The target was the REP element-mobilizing transposase RayT, from Bacillaceae.

Target sequence: MVRPNRIWSPEHFHHVVSRGNWRANLFEEDLDFISFLNILDYSHRSTNLEIASYCLMSNHYHLLLRSQEVSLSKVMRKINKSYADYYNKKYEVSGHLFEERFFSKPIYELYGLLEVSRYIHMNPVEANIAAAPQNYRWSSFSYYYFPRKKYPPFINLTPITELFSGQNLNKQKQQYCSWMIKKLEIENLASK

Starting binder: MTLDEIMGSDDWEELAAAGGYEPHDDNEPDDDDGPFGDNEANIRAALTPSDEFARFVREVLLA

Backbone model:
């Protein structure tokens, strides 16, 4: 049975995951994370790529993105190729930095968007590398958590925040964060 | 299973598929001469920060 190789819904956000080959580290130091974020900014400026959430872990990353003008495969190929070129030149290595495939899931429902954003933002806590999600530097959660924090030019907070009824952005951010914390508490109690 | 457990598994592709995630090969035909093509000039451009992003890095990420 033949499956389509390319799942791309231009109108919907996708949860995208990519992993280092053999679970190798993608990021060794702060500049590596910054270089990856720079590539996200370039992708945003070049194609109007929308990024609502991200989390950069040592050997993999998660993106919550919508690409209306360029196929998902082209966007991701460019991101991974550009970063791999940076990494391989810097560390004087050759070979394939990323696993051959990346994975995606289109998100058709509003609650799915919220749930995926929570999974992404909570990953550092679940991996025991941050005590709270706002404490991890290499995820987008702090831009939702702190009322006046500047955020990168490529981040679009609106797809998540407009799901809440607050009168302004700061109130909507507060509602999102309150929802995320209550959901975690309920899940922790249910697991006992 | 947590995201961390899935991403650390030798079976992550099977686990991703069970969760409804679809694989994407990186074999997209490379006949696009636009700004997203794979040529060296486009990769070099992708690695060059904008002034606005560089400011964000200085004021927020490295502050």
């Amino acid at each position: 049975m033949v499956r389509p190789n390319r799942i791309w819904s231009p109108e919907h956000f996708h949860h995208v995951v990519s992993r280092g080959n053999w679970r190798a580290n993608l990021f060794e130091e702060d500049l590596d994370f910054i270089s990856f974020l720079n590539i996200l900014d370039y992708s945003h400026r070049s194609t109007n790529l929308e990024i609502a959430s991200y989390c950069l872990m040592s050997n993999h990353y998660h993106l919550l993105l919508r690409s209306q003008e360029v196929s998902l495969s082209k966007v991701m190929r460019k991101i991974n190729k550009s970063y791999a070129d940076y990494y391989n030149k810097k560390y004087e290595v050759s070979g394939h930095l990323f696993e051959e495939r990346f994975f995606s899931k289109p998100i058709y429902e509003l609650y799915g968007l919220l749930e995926v954003s929570r999974y992404i933002h909570m990953n550092p806590v679940e991996a025991n590398i941050a005590a709270a999600p706002q404490n991890y530097r290499w995820s987008s959660f702090s831009y939702y958590y702190f009322p006046r924090k500047k955020y990168p030019p490529f981040i679009n907070l609106t797809p998540i925040t407009e799901l809440f009824s607050g009168q302004n952005l700061n109130k909507q951010k507060q509602q999102y964060c309150s929802w995320m914390i209550k959901k975690l508490e309920i899940e922790n109690l249910a697991s006992k | 299973m947590t995201l961390d457990e899935i991403m650390g598994s030798d079976d992550w592709e099977e686990l991703a598929a069970a969760g409804g995630y679809e694989p994407h090969d990186d074999n997209e035909p490379d006949d696009d001469d636009g700004p997203f093509g794979d040529n060296e000039a486009n990769i070099r451009a992708a690695l060059t920060p904008s002034d606005e992003f560089a400011r964000f890095v200085r004021e927020v990420l490295l502050a």

All structures and changes in binding described here were computed, and none was checked by experiment.

## Round 1: L61M

With L61M, the binder was predicted to bind the target equally well. In the binder's fourth helix, Leu61 rested against target Trp138 and made a backbone hydrogen bond to target Arg137. Methionine kept both contacts and also reached target Leu37, to no apparent benefit. The starting sequence remained the working design.

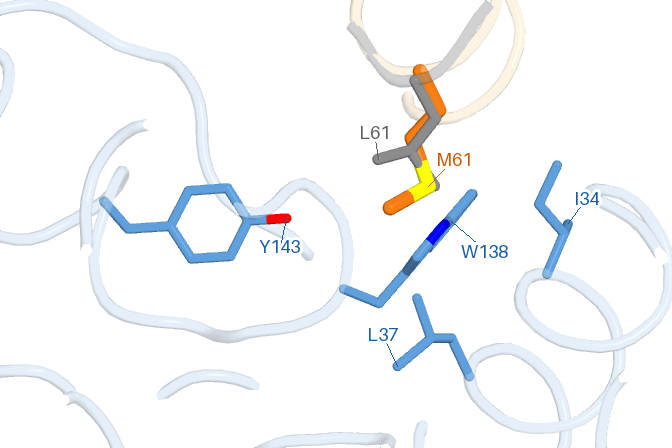
L61M near target Leu37 and Trp138, with the old side chain gray, the new one orange and target residues blue. Here and below, any dashes link polar atoms that lie close in one sampled model; the description keeps to bonds found in a majority of the models.

## Round 2: H24F

Versus the working design, H24F was modelled as an equally good binder and was set aside. His24, on the binder's strand, paired backbone to backbone with target Phe102 and hydrogen-bonded to Ser104. Phenylalanine kept the pairing but exchanged the Ser104 bond for contact with target Ile7, Leu72 and Ser73, apparently an even trade.

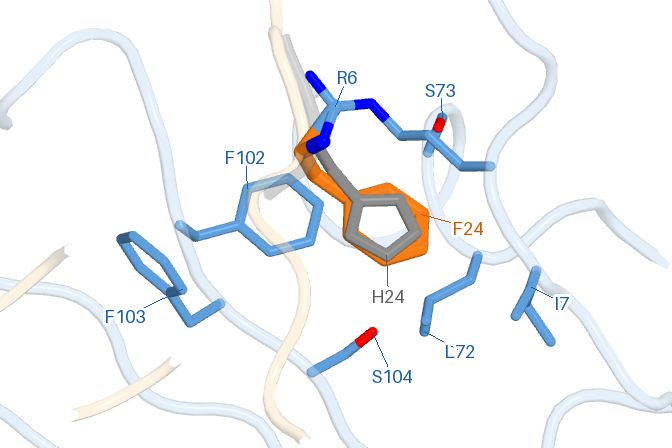
H24F beside target Ile7, Leu72, Ser73, Phe102 and Ser104.

## Round 3: D25Q

No effect on affinity was expected from D25Q, and it was not kept. The binder's Asp25 formed a salt bridge with target Arg101, whereas neutral glutamine only grazed that residue and its neighbour Glu100. The charge pair seemed to contribute little.

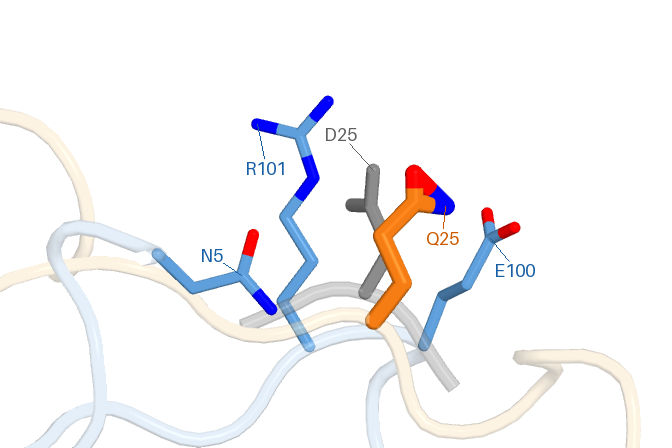
D25Q beside target Glu100 and Arg101.

## Round 4: H24S

Under H24S, predicted affinity held steady, so histidine stayed. Serine lost the hydrogen bond to target Ser104 but added one to the backbone of Phe102, while target Arg101 switched salt-bridge partners from binder Glu13 and Asp25 to Asp26. Histidine, phenylalanine and serine all preserved the backbone pairing with Phe102, which may have mattered more than the side chain.

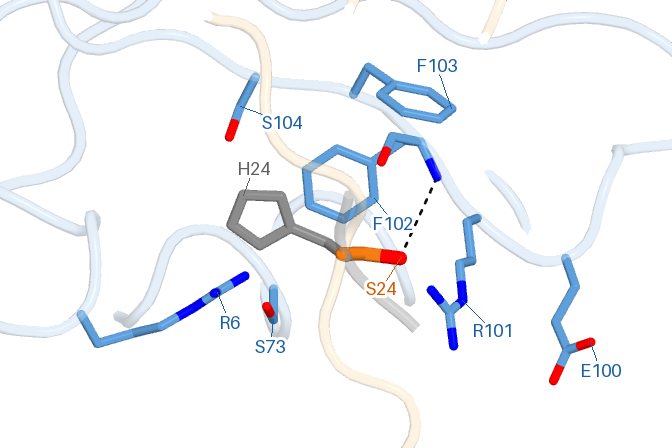
H24S beside target Arg101, Phe102 and Ser104.

## Round 5: E59L

For E59L, the modelled interface bound no differently, and the replacement was dropped. Glu59, in the binder's fourth helix, formed a salt bridge with target Lys150, while leucine found no lasting partner. Water competes for charged groups at a protein's surface, which may explain why the bridge was dispensable.

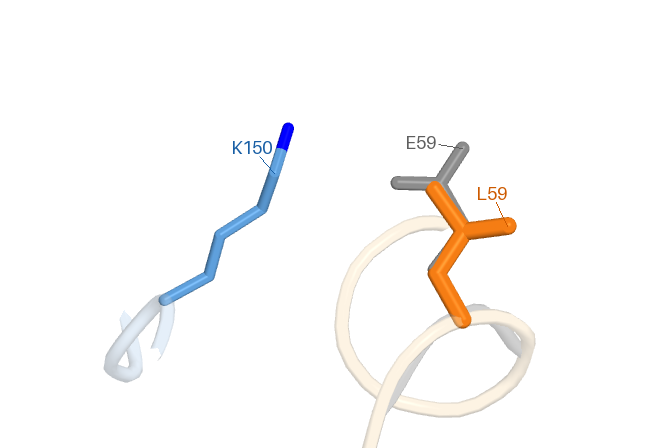
E59L beside target Lys150.

## Round 6: L61F

With L61F, the binder ranked alongside the working design in predicted affinity. The ring retained leucine's contacts with target Arg137 and Trp138 and added Ile34 and Leu37, but binder Leu62 lost its hold on Ile34. As with methionine, a longer reach brought no clear advantage, and leucine stayed.

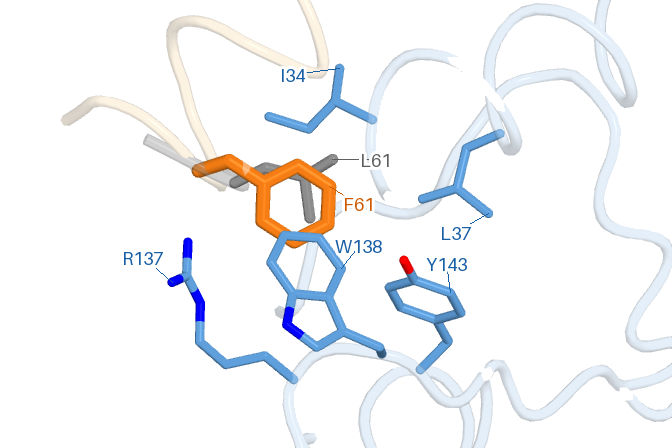
L61F beside target Ile34, Leu37, Arg137 and Trp138.

## Round 7: D26L

Once D26L was made, the binder was predicted to bind the target better. Asp26, in the loop after the binder's strand, had no stable contact with the target. Leucine settled among target Met76, Arg77, Asn80, Glu100, Arg101 and Phe102, and its backbone hydrogen-bonded to that of Glu100. Nearby, binder Glu28 left target Lys74 for a salt bridge with Arg77.

Methionine, phenylalanine and the carbon stems of long charged side chains can form a greasy surface, which probably suited leucine better than a short, water-loving carboxylate. The new backbone bond may also have extended the strand pairing. D26L entered the working design.

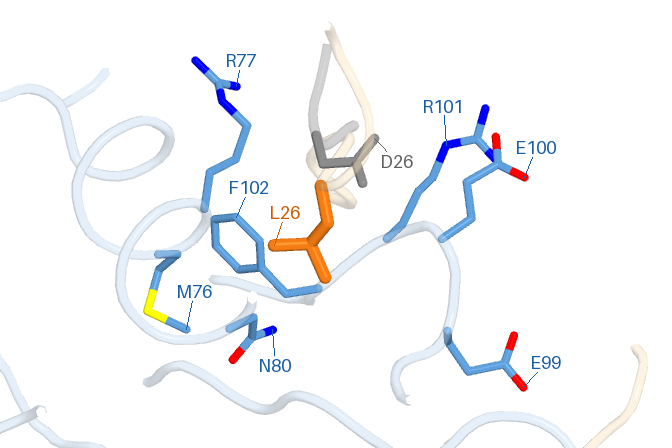
D26L among target Met76, Arg77, Asn80, Glu100, Arg101 and Phe102.

## Round 8: D4T

Compared with the new working design, D4T was predicted to be an equally good binder. Asp4, in the binder's first helix, only brushed target His60 and Asn123. Threonine hydrogen-bonded to Asn123 and leaned on target Ala127, but the new bond may simply have replaced one with water. It was not carried forward.

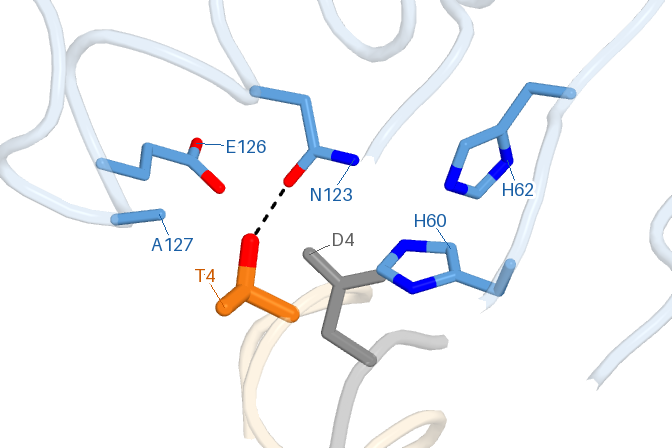
D4T beside target His60, Asn123 and Ala127.

## Round 9: E28A

The expected effect of E28A on affinity was negligible. Alanine removed the binder loop's salt bridge to target Arg77 and left only a glancing contact. Glu28 stayed, though the result suggested that its bridge was not the main source of the gain from D26L.

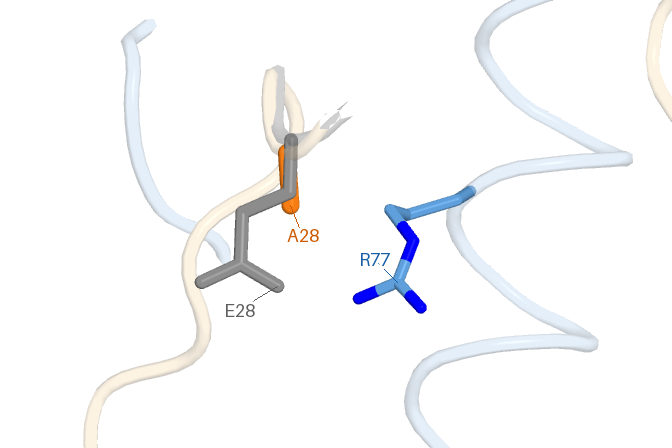
E28A beside target Arg77.

## Round 10: D4N

Under D4N, computed affinity stayed level. Where the binder's aspartate had skimmed the surface, asparagine hydrogen-bonded to both the side chain and backbone of target Asn123 and sat against Ala127. As with threonine, added polar contacts made no evident difference, and Asp4 remained.

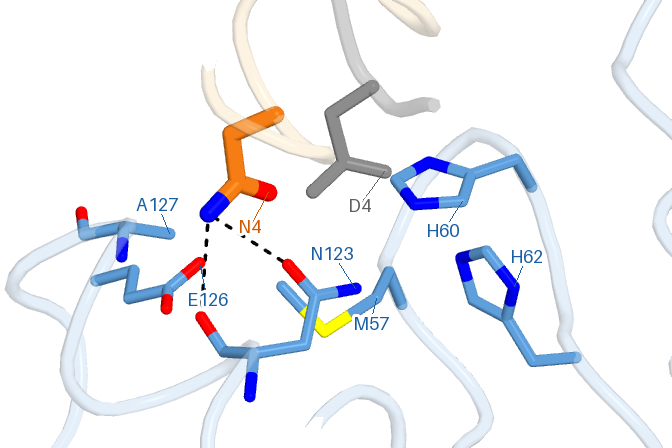
D4N beside target His60, Asn123 and Ala127.

## Round 11: F56W

For F56W, the interface was predicted to bind much as before. Phe56, in the binder's fourth helix, already lay against target Tyr143, Tyr151 and Pro152. Tryptophan also reached target Leu37 and Lys150, hydrogen-bonding to the latter's backbone, while binder Leu62 lost contact with target Ile34. Gains and losses may have cancelled, and phenylalanine stayed.

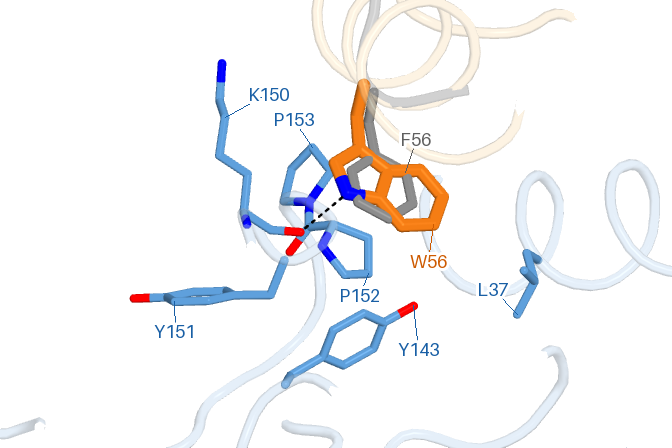
F56W among target Leu37, Tyr143, Lys150, Tyr151 and Pro152.

## Round 12: E52S

With E52S, the binder's predicted affinity was on a par with that of the working design, which stayed unchanged. Binder Glu52 rested on target Pro153, which the shorter serine hardly reached. Elsewhere, binder Pro35 gained a backbone hydrogen bond to target Tyr42. The lost contact was presumably either minor or offset.

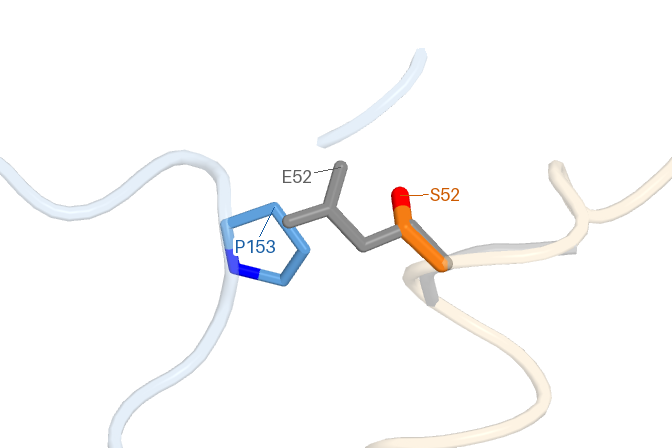
E52S beside target Pro153.

## Round 13: L3W

When L3W was made, the binder was expected to bind the target more tightly. In the working design, Leu3 of the first helix made only faint contact with target His15 and His62. Tryptophan pressed against both and against Val17, all on the target's strands. Its broad double ring probably covered a surface that leucine could not span. Farther away, binder Asp38 gained a salt bridge with target Lys81. The working design became L3W+D26L.

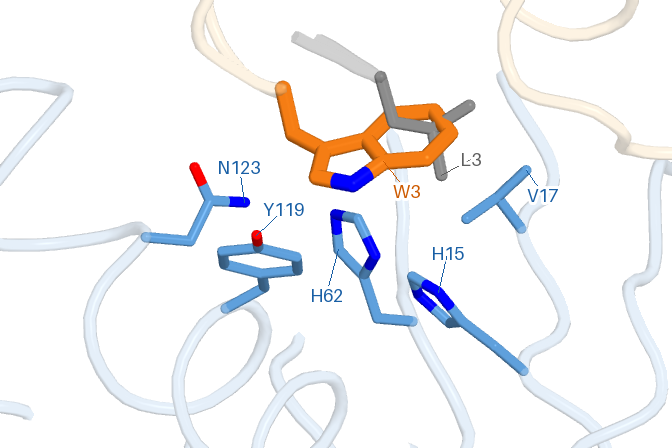
L3W beside target His15, Val17 and His62.

## Round 14: A45M

Versus the working design, A45M was computed to be just as good a binder and was not adopted. Ala45, in the binder's third helix, touched target Tyr42. Methionine met the same ring and found no further partner, so its extra length seemed to go unused.

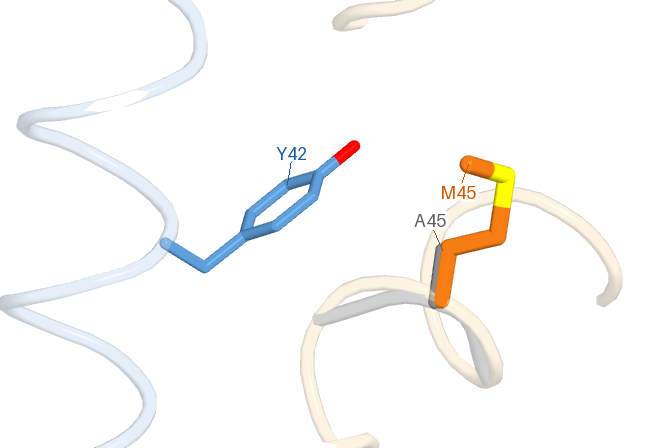
A45M beside target Tyr42.

## Round 15: D38T

The predicted effect of D38T on affinity was beneficial. Asp38, in the loop before the binder's third helix, lay against target Lys81 and formed a salt bridge with it. Threonine gave up the bridge and nestled against both Lys78 and Lys81 of the target. Binder Pro35 also gained a backbone hydrogen bond to Lys78, and binder Phe56 reached target Pro153.

An acid looks like the natural partner for lysines, but threonine's methyl group may have fitted their carbon stems better and helped seat the loop. The working design became L3W+D26L+D38T.

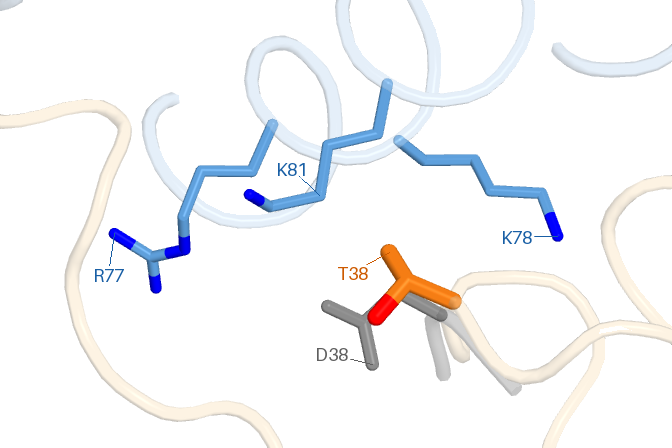
D38T beside target Arg77, Lys78 and Lys81.

## Round 16: A46I

Under A46I, predicted affinity went down. Ala46, in the binder's third helix, sat against target Tyr42 and made a backbone hydrogen bond to Asn38. Isoleucine kept the bond but contacted target Ile39 and Ser82 instead. In the preceding binder loop, Pro35, Phe36 and Thr38 lost contacts with target Lys78, Val70 and Lys81, respectively. The bulky, branched side chain probably shifted a closely fitted helix and the loop with it. Alanine stayed.

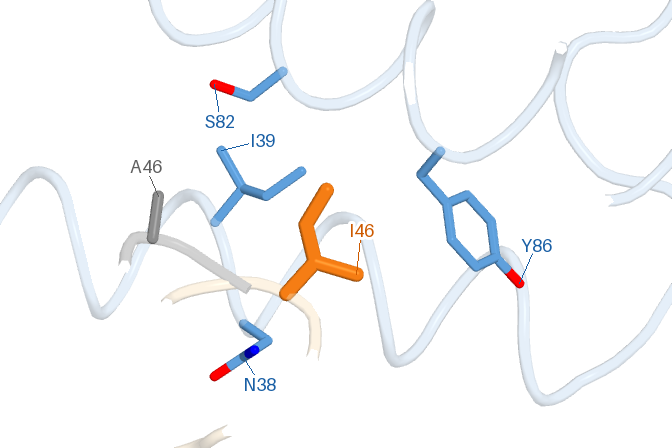
A46I beside target Asn38, Ile39, Ser82 and Tyr86, with the old binder laid onto the new pose.

## Round 17: W3F

For W3F, the modelled interface bound worse, and the binder kept Trp3. Phenylalanine still met target His15 and His62 and picked up Tyr119, but lost Val17. Of the three side chains compared here, only tryptophan reached Val17, suggesting that its breadth mattered more than aromatic character alone.

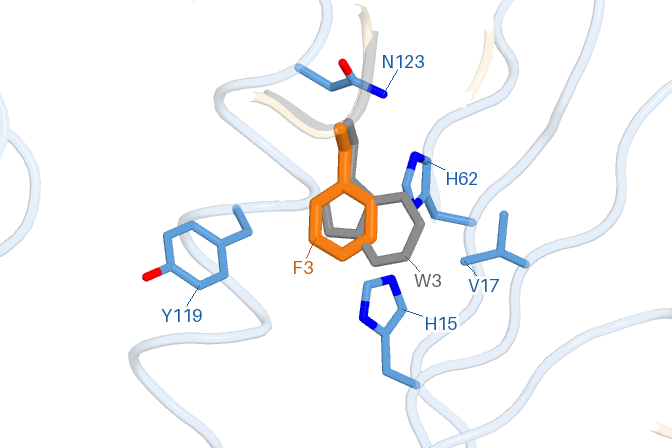
W3F beside target His15, Val17, His62 and Tyr119.

## What this target wants

The best design was L3W+D26L+D38T, which was predicted to bind far better than the start.

Final binder: MTWDEIMGSDDWEELAAAGGYEPHDLNEPDDDDGPFGTNEANIRAALTPSDEFARFVREVLLA

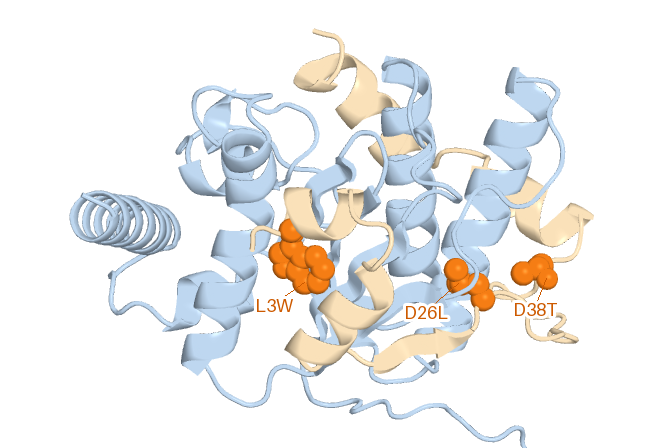
The final complex, with the target pale blue, the binder pale orange and the side chains of L3W+D26L+D38T as orange spheres.

The predictions favored close side-chain fit at three binder positions: a broad tryptophan at 3 across target His15, Val17 and His62, a nonpolar leucine at 26 beside target Met76 and Phe102, and a small, neutral threonine at 38 against target Lys78 and Lys81. These built on contacts present from the start, including the backbone pairing of binder positions 22 and 24 with target Ser104 and Phe102. Binder Met7, Trp12, Tyr21, Phe36, Leu47 and Phe53 also supplied large nonpolar surfaces, though their importance went untested.

The predictions disfavored shrinking the binder's ring at position 3 or putting a bulky isoleucine in place of Ala46. They were largely indifferent to single salt bridges at binder positions 25, 28 and 59, extra hydrogen bonds at 4, and larger side chains at 45, 56 and 61. Added nonpolar surface paid off at 3 and 26, where the old side chain had made little or no contact with the target.